Target, PrcB C-terminal domain-containing protein from *Longimicrobium*: MRTLRVAASAAMLLAAACGDNPSSPPAANKLPAGEVVALTPLTGFSPHYSAFDKPARVVVTSDTIWARIAGELFTQGAARPAIDFSREIVLFAAMGTRSSGGFRIEIERAVRTDGAVVAEVVETSPGGNCISTQALTRPVYAVRMARPDASVSFVERKVVHECS
Starting binder: MSYEEKLFESFQRLLEYSAKGNFDPADKALEEIGEILKKMHKEKDYESERDKELIEEMIEAYEKFMYQELGKLLVEFFQ

Predicted structure:
């Protein structure tokens, strides 16, 4: 038993207040009603064949973290978008490794409500009737937005794309 | 203060500043978490095989930008 556990009842309560913690309500992780936040997709990298082999959801608010992500996202020496993190942030999502094509991940919408920004991450999977390539993929997506004076969190939506 | 106590305090700051949208101090707290975890691993500052495994998983999560997973592992580490 950790000595900090006995002293750390306050930390357990603080962890419970975070929307990403296991003690968060199991209510639907849906995009709430709110004021639309403008998102601008970033391009110049492969959205399907990235180096990001694990799931990730990142609110990028500084050049330090961006340098690490962009270094894996863009080809060495390739032009990168100029981002002023005093005015903007990047939202980055990685789906992780998939055994075929037909998967994609997107950040399509975000809203501001109750002093928080909530971004919707959509993972699309191929349906059982789809013919998918036999190649490993690692889908990613990035958007830029105005730097908010508010917390930013992600909600998840999973979609199956049915082929006819 | 021990590394465990420093780790706990950095995790508390991360949660507090993230909830307020105070990005710069939240980013600093996250960086501190990564640094403390690496020091704990390097100096073998853990008391069990389970704690060693959790520290290794947390370092991987930190390095791979798996910040939601890192948070879950930190909660488990301090339970």
């Amino acid at each position: 038993m950790r000595t900090l556990r006995v002293a750390a009842s306050a930390a357990m309560l603080l962890a419970a207040a975070c929307g990403d913690n296991p003690s968060s309500p199991p209510a639907a992780n849906k995009l709430p009603a709110g004021e639309v936040v403008a998102l601008t997709p970033l391009t110049g990298f492969s959205p399907h064949y990235s180096a990001f082999d694990k799931p990730a959801r990142v609110v990028v608010t500084s050049d330090t973290i961006w340098a690490r992500i962009a270094g894996e996202l863009f080809t060495q020496g390739a032009a990168r978008p100029a981002i002023d993190f005093s005015r903007e942030i990047v939202l980055f999502a990685a789906m992780g490794t998939r055994s075929s094509g037909g998967f994609r991940i997107e950040i399509e919408r975000a809203v501001r409500t109750d002093g928080a920004v909530v971004a919707e991450v959509v993972e699309t999977s191929p349906g059982g009737n789809c013919i998918s390539t036999q190649a490993l993929t690692r889908p990613v997506y990035a958007v830029r937005m105005a730097r908010p004076d508010a917390s930013v969190s992600f909600v998840e939506r999973k979609v199956v794309h049915e082929c006819s | 203060m021990s590394y465990e106590e420093k780790l706990f305090e950095s995790f508390q700051r991360l949660l507090e500043y993230s909830a307020k949208g105070n990005f710069d101090p939240a980013d600093k707290a996250l960086e501190e978490i990564g640094e403390i975890l690496k020091k704990m691993h390097k100096e073998k500052d853990y008391e069990s095989e389970r704690d060693k495994e959790l520290i290794e998983e947390m370092i991987e999560a930190y390095e791979k930008f798996m910040y939601q997973e890192l948070g879950k592992l930190l909660v488990e580490f301090f339970q």

The structures and binding effects described here were all computed by predictive models; none of them was measured in a laboratory.

The first round made F65M/F77Y in the starting binder, which served as the first parent. F65 sat on the loop after helix 3, with its ring against the target's F52, R68 and I69. F77, near the end of helix 4, touched the target's R2 and also held it through a backbone hydrogen bond. The double mutant ranked far lower than the parent, and the model could not settle on a placement for it, so no new contacts can be described. One possible reason is that methionine, though greasy, lacks the flat aromatic ring that F65 laid against this patch. The two changes came together, however, and F77Y may have contributed. The parent stayed as it was.

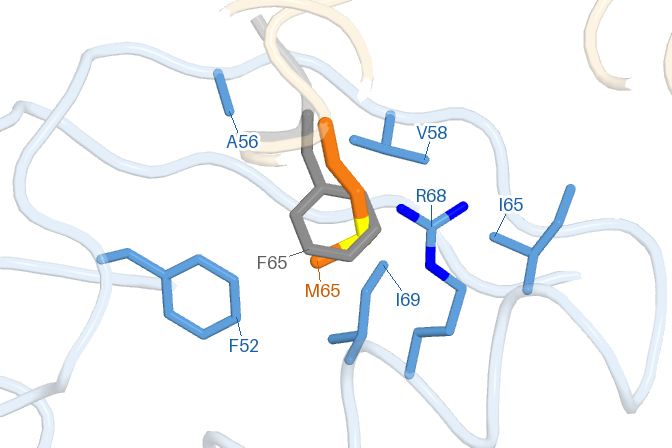
In this close-up of F65M, the old side chain is gray, the new one orange and the target's residues blue, among them F52, V58, R68 and I69. Only one of the repeated predictions is pictured each time, with dashes for its possible hydrogen bonds; the text goes by what most predictions agree on, which may be fewer bonds.

The next round tested L15M/F23R on the same parent. L15, on helix 1, had no steady contact with the target. F23, at the start of helix 2, lay against the target's T61, R147, P148 and V152. With both mutations in place, the binder was much less likely to bind, by the model, and again no reliable arrangement of the two chains emerged. The likelier culprit was F23R, because it put a positive charge where the target already presents the positive R147, and it gave up a greasy ring beside P148 and V152. That remained an inference, since L15M had changed at the same time. Neither mutation was kept.

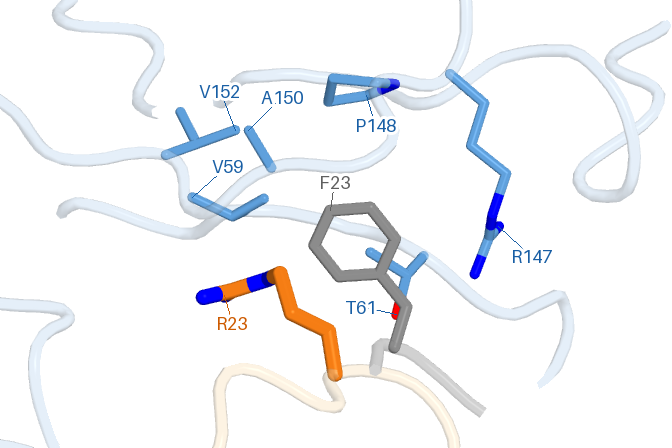
The close-up shows F23R near the target's T61, R147, P148 and V152.

D27E/Q68Y followed, still on the starting binder. D27, on helix 2, made a hydrogen bond to the target's T61. Q68, on the loop before helix 4, only grazed the target's D20 and R57. Predicted binding was greatly reduced. In the new model, E27 bonded to both T61 and S62 and also touched I65, which looks like a gain, while Y68 turned to the target's A15 and N21. The whole binder shifted on the target, and E5 lost its contact with the target's L4. The bulk of tyrosine on the loop may have pushed the binder out of place, but this pair alone could not show which mutation was responsible. The parent was unchanged.

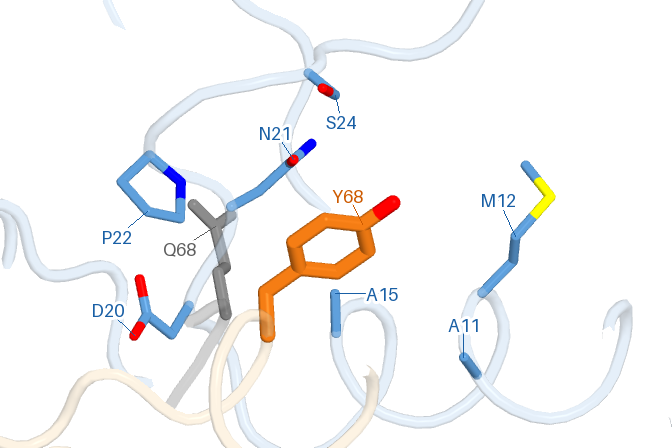
The close-up shows Q68Y with the target's A15, D20, N21 and P22 among the residues drawn.

S10A/G71P came next. S10 was on helix 1 and G71 near the start of helix 4, and neither had a steady contact with the target. The double mutant ranked higher than its parent and replaced it, so A10 and P71 were carried into the rounds that followed. Neither new residue gained a steady contact, so the interface does not explain the improvement. A plausible reason lies inside the binder: alanine suits a helix better than serine does, and proline is stiffer than glycine, so the binder may have held its shape more firmly. How much each mutation contributed was not separated.

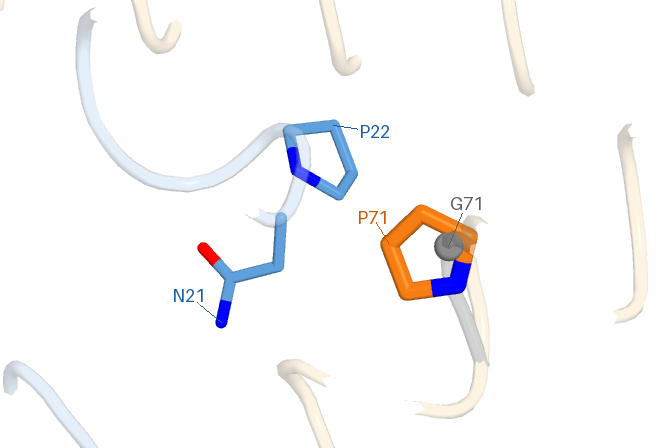
The close-up shows G71P near the target's N21 and P22.

On this new parent, the mutations were F8W/E47Y. F8, on helix 1, pressed its ring against the target's A8 and M12. E47, on the loop before helix 3, came only lightly near the target's R2. The result was expected to be a weaker binder than the parent. Neither W8 nor Y47 found a steady contact, and the binder shifted on the target. Tryptophan is larger than phenylalanine and may have been too big for the space beside A8 and M12, although Y47 also removed a negative charge near a positive residue and could share the blame. Both mutations were dropped.

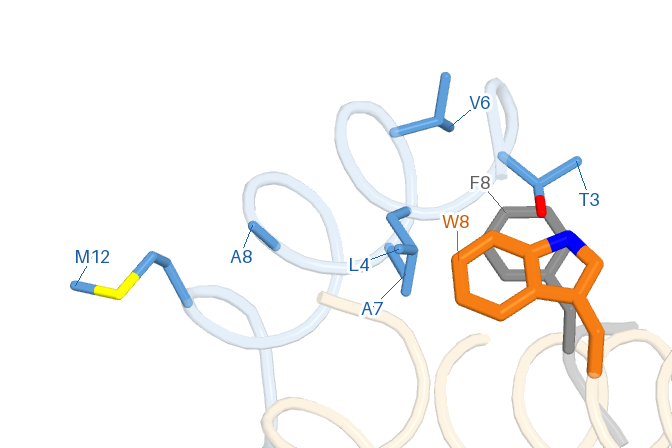
The close-up shows F8W among target residues that include L4, A8 and M12.

F78W was then tried alone. F78, next to last in the chain, touched the target's A8 and M12, and its backbone made a hydrogen bond to the target's S9. Predicted binding was unchanged. That is surprising given the contacts, since W78 only brushed the target's R2 and A8 and the backbone bond to S9 was gone. The contacts do not explain why this cost nothing. The parent kept F78.

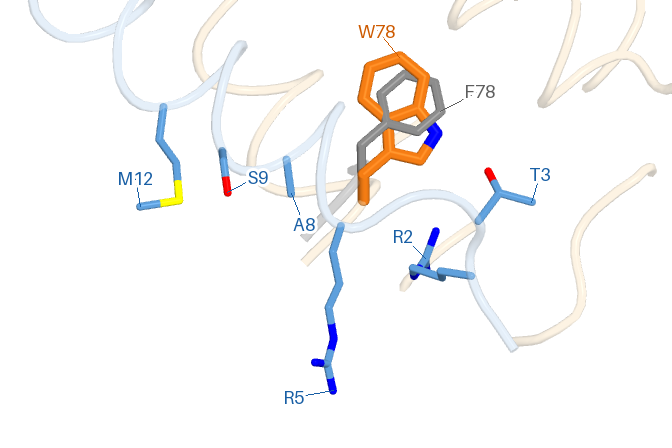
The close-up shows F78W with the target's R2, A8, S9 and M12 among the residues drawn.

Another single mutation, Q79W, changed the binder's last residue. Q79 lay against the target's S9 and also bonded to it through its backbone. The mutant ranked lower than the parent. W79 gave up both links to S9 and came only loosely near the target's R5, while the backbone of neighboring F77 gained a hydrogen bond to R2. That gain evidently did not make up the difference. The likely reason is size: a large ring at the end of the chain may not have fitted close to the small S9. Q79 stayed.

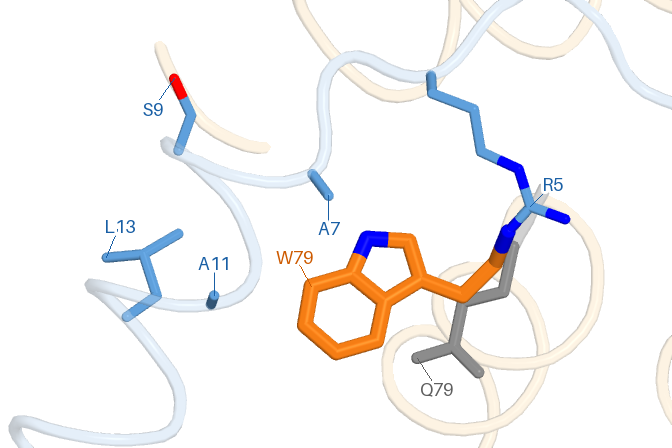
The close-up shows Q79W near target residues that include R5 and S9.

L15M returned, this time without a partner. In this parent, L15 on helix 1 made only slight contact with the target's A15. By the model, the mutant was about as likely to bind as the parent. M15 touched A15 and A16 just as lightly. Elsewhere, D27 gained a hydrogen bond to the target's S62 and E63 lost its backbone bond to R68. Leucine and methionine are both greasy and similar in size, which fits the lack of effect at a spot with so little contact. The result also pointed back to F23R as the main cause of the earlier large loss, although that round had used a different parent. L15 was retained.

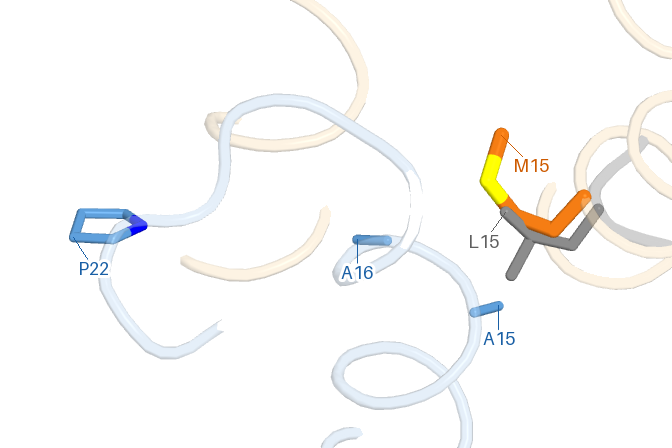
The close-up shows L15M near the target's A15, A16 and P22.

D27E, too, was now tested by itself. In the parent, D27 on helix 2 held the target's T61 through a hydrogen bond. The mutant was expected to be a stronger binder, and it became the new parent, with E27 joining A10 and P71. E27 bonded to both T61 and S62 and also touched I65. Glutamate has the same charge as aspartate on a longer side chain, and the added reach probably explains the extra contacts. It had formed these same contacts in the earlier pairing with Q68Y, so the heavy loss there most likely came from tyrosine at 68.

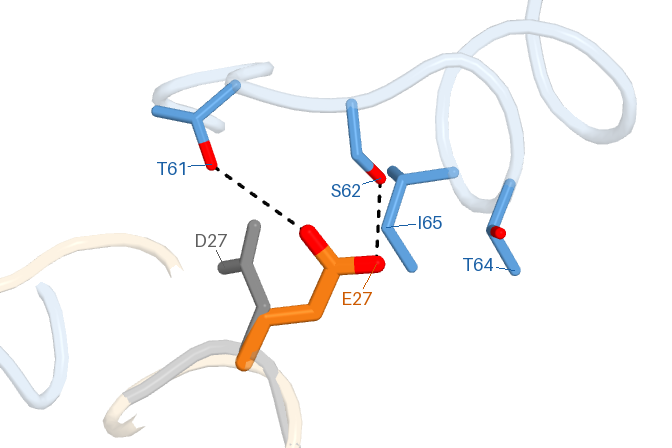
The close-up shows D27E beside the target's T61, S62, T64 and I65.

G21K/Q68R followed on the new parent. G21, on the loop before helix 2, made slight contact with the target's A150 and S151, and Q68 now lay against the target's R57. The double mutant ranked far lower, and the model gave no dependable placement of the binder. Arginine at 68 would have faced a target residue of the same charge, so repulsion is a reasonable guess. The lysine at 21 could also have done harm, and the two were not separated. The parent stood.

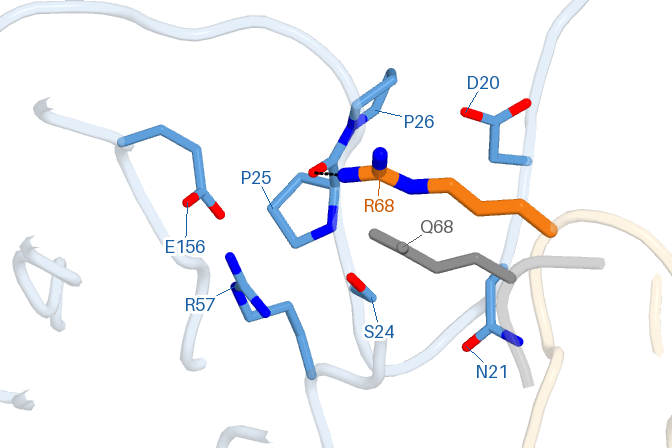
The close-up shows Q68R with the target's D20, N21 and R57 among the residues drawn.

Then came E5L/D51W. E5, on helix 1, touched the target's L4, and D51, on helix 3, formed a salt bridge with the target's R5. Together, the mutations greatly reduced predicted binding. Neither L5 nor W51 made a steady contact, and the binder shifted. L15 and P71 gained contact with the target's L14, but F8 lost M12, F23 lost R147, and the backbone of F78 let go of S9. Losing the negative charge that paired with R5 is the likeliest cause, though E5L was never tested apart from it. Both positions kept their acidic residues.

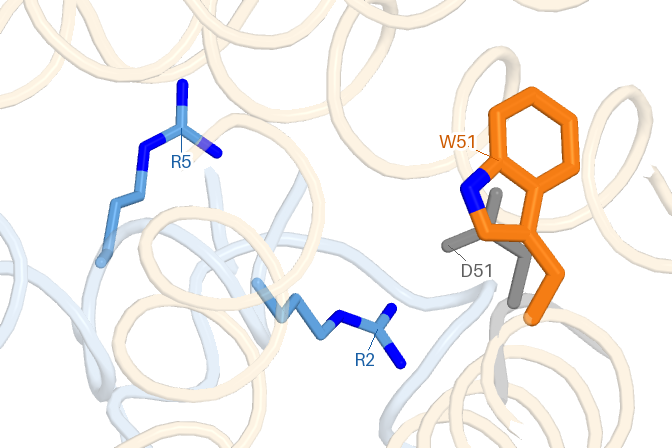
The close-up shows D51W near the target's R2 and R5.

F78Y gave the next-to-last position a second aromatic substitute. In this parent, F78 was linked to the target by a backbone hydrogen bond to S9. Predicted binding again came out level with the parent. Y78 moved against the target's R5 and the bond to S9 was lost, as were E5's contact with L4 and D51's salt bridge with R5. Those losses might have been expected to cost something, and the contacts do not show why they did not. With tryptophan and tyrosine both neutral here, the position seems to tolerate different aromatic rings. F78 was kept.

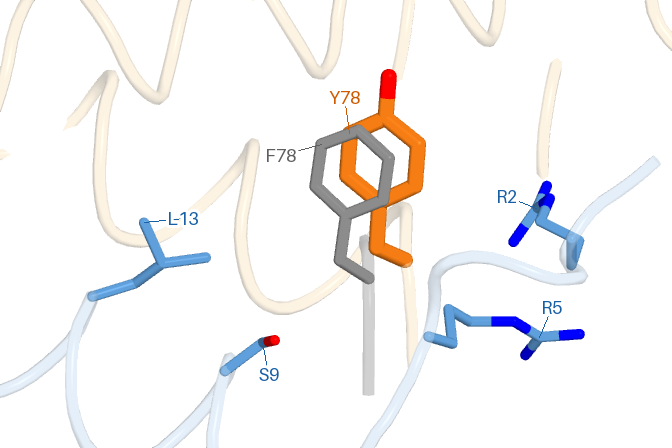
The close-up shows F78Y near the target's R2, R5, S9 and L13.

F8A/P71I came next. F8 touched the target's L4 and M12, and P71, the proline gained earlier, lay against the target's P22. The pair was less likely to bind than the parent, by the model. A8 barely reached the target's V6, I71 only grazed L14, and the binder shifted. E5 lost L4, K64 lost K54, and the backbone of F78 lost S9. Alanine is probably too small to fill the space that F8 occupied, just as tryptophan may have been too large, but on both occasions a second mutation was present. F8 and P71 remained.

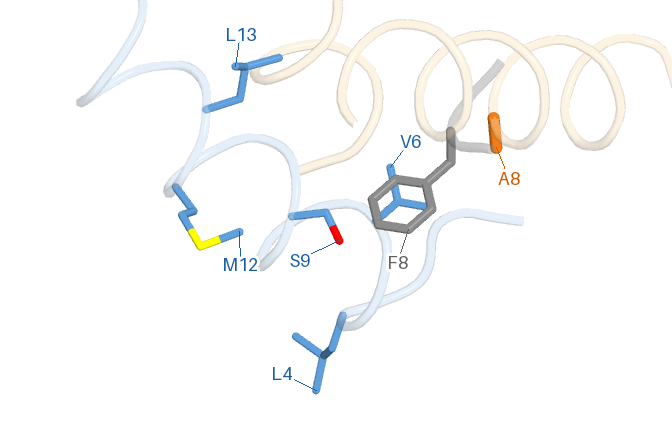
The close-up shows F8A with the target's L4, V6 and M12 among the residues drawn.

The following round made E31F/F77L. E31, on helix 2, one helical turn beyond E27, came only lightly near the target's T64. F77, on helix 4, held the target's R5 through a backbone hydrogen bond. Predicted binding was improved, and F31 and L77 entered the parent. F31 lay against T64 and I65, while L77 kept the same backbone bond to R5. E27 lost its bond to T61. A greasy ring suits the side of I65 better than a charged glutamate does, so F31 is the more visible source of the gain, but L77 was not tested alone and may have helped.

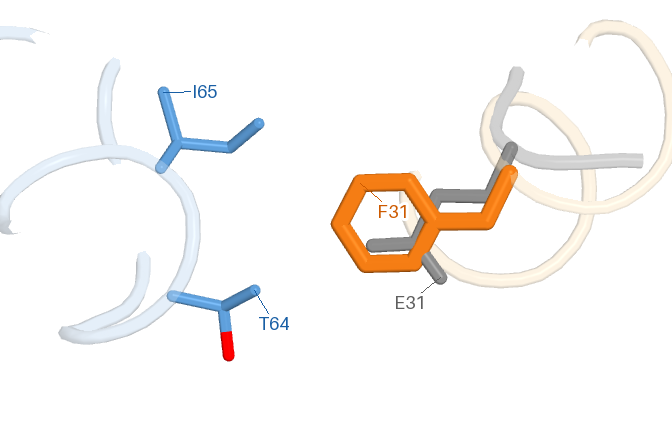
The close-up shows E31F against the target's T64 and I65.

E4P was made alone. E4, near the start of helix 1, made slight contact with the target's L4 and R5. The mutant ranked level with the parent. P4 settled against the target's M1 and L4. The new greasy contact may have offset the loss of a negative charge near R5. E4 was left in place.

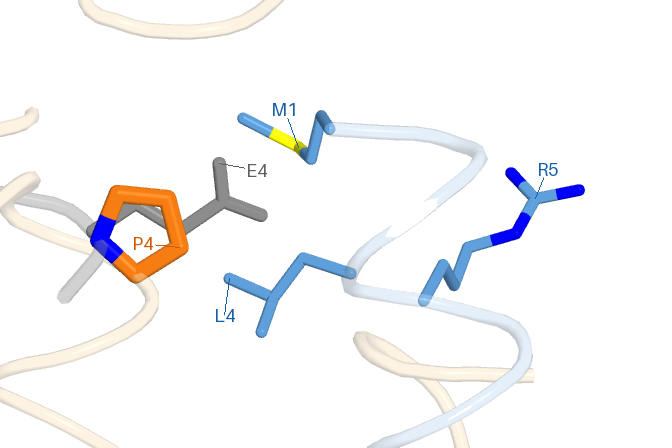
The close-up shows E4P near the target's M1, L4 and R5.

F65Y/Y67H changed two residues of the loop after helix 3. F65 lay against the target's F52, V58, R68 and I69, and Y67 touched V58. Predicted binding fell sharply, with no trustworthy placement of the complex. Tyrosine keeps the ring of phenylalanine but adds a polar hydroxyl, which may not have suited this mostly greasy pocket. Histidine is also more polar than the tyrosine it replaced, and the round did not separate the two. The parent kept both original residues.

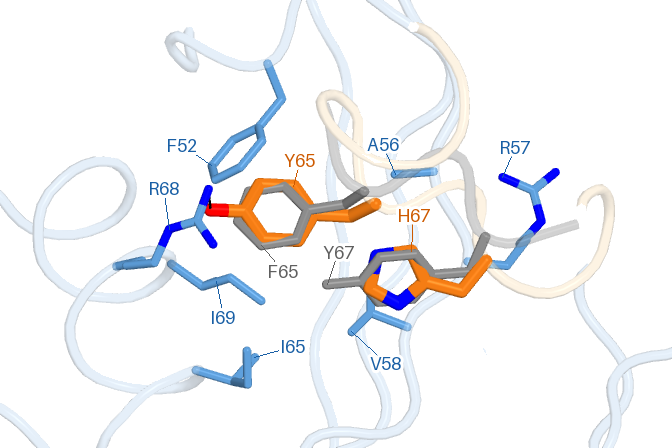
The close-up shows F65Y and Y67H with the target's F52, V58, R68 and I69 among the residues drawn.

M66N/L77F changed the same loop again and returned position 77 to phenylalanine. M66 lay against the target's K54, and L77 made its backbone bond to R5. The double mutant was expected to be a much weaker binder, and its position on the target could not be resolved. Phenylalanine had served at 77 in earlier parents, so M66N is the stronger suspect: asparagine is shorter and more polar than methionine, and would cover K54 less well. The parent, with M66 and L77, was not replaced.

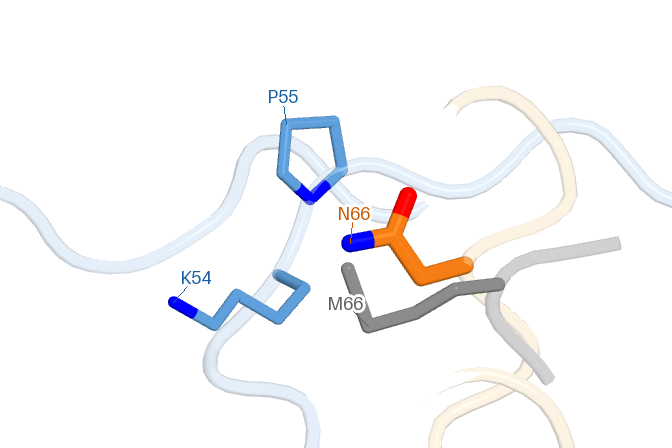
The close-up shows M66N near the target's K54 and P55.

The best design overall was therefore the parent that carried S10A, D27E, E31F, G71P and F77L. It ranked far higher than the starting binder, and its modelled interface was a confident one.

Best binder: MSYEEKLFEAFQRLLEYSAKGNFDPAEKALFEIGEILKKMHKEKDYESERDKELIEEMIEAYEKFMYQELPKLLVELFQ

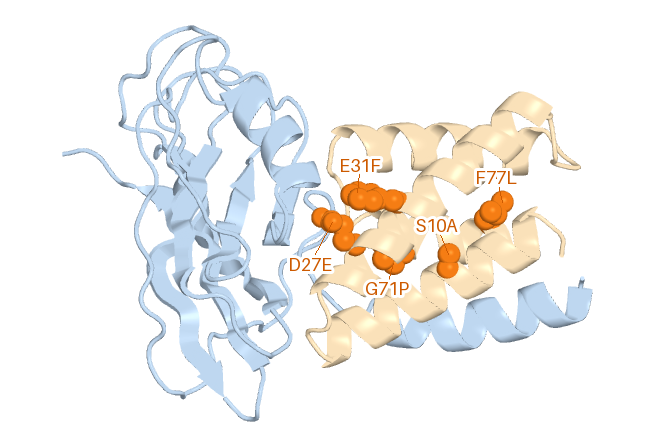
The whole complex is shown with the target in pale blue, the binder in pale orange and the side chains that differ from the starting binder as orange spheres.

For this target, the predictions favor a binder that sets greasy rings into a few patches and places acidic groups beside the target's arginines. The loop after helix 3 appears to matter most. F65 lies among F52, V58, R68 and I69, and both replacements tried there, methionine and tyrosine, came with large losses, though each had a partner. Beside it, M66 covers K54 and Y67 touches V58, and the predictions favor leaving both alone. Position 68 sits near R57 and is best kept as a modest, uncharged glutamine; tyrosine and arginine there both accompanied large losses.

On helix 2, the predictions favor phenylalanine at 23, against P148 and V152, and disfavor a positive charge so close to R147. Glutamate at 27 is the clearest gain, since it was tested alone and reaches S62 and I65. A greasy ring at 31 also appears to help by covering I65, with some doubt because F77L came with it.

On helix 1, phenylalanine at 8 seems the right size for the space near A8 and M12, as both a larger and a smaller residue went with weaker predicted binding. On helix 3, an acidic residue at 51 is favored for its pairing with R5. K64 pairs with D53 in the best model, but it was never varied.

Some positions are forgiving. Residue 78 accepted three different aromatic residues, and 4 and 15 each accepted a change at no predicted cost. The last residue is less so: Q79 is favored over a bulky tryptophan. The gain from S10A/G71P, made away from steady contacts, suggests that a firmer binder may help as well. What the predictions most consistently advise against is adding positive charge near R57 or R147, putting polar groups in the F65 pocket, and crowding the loop at 68.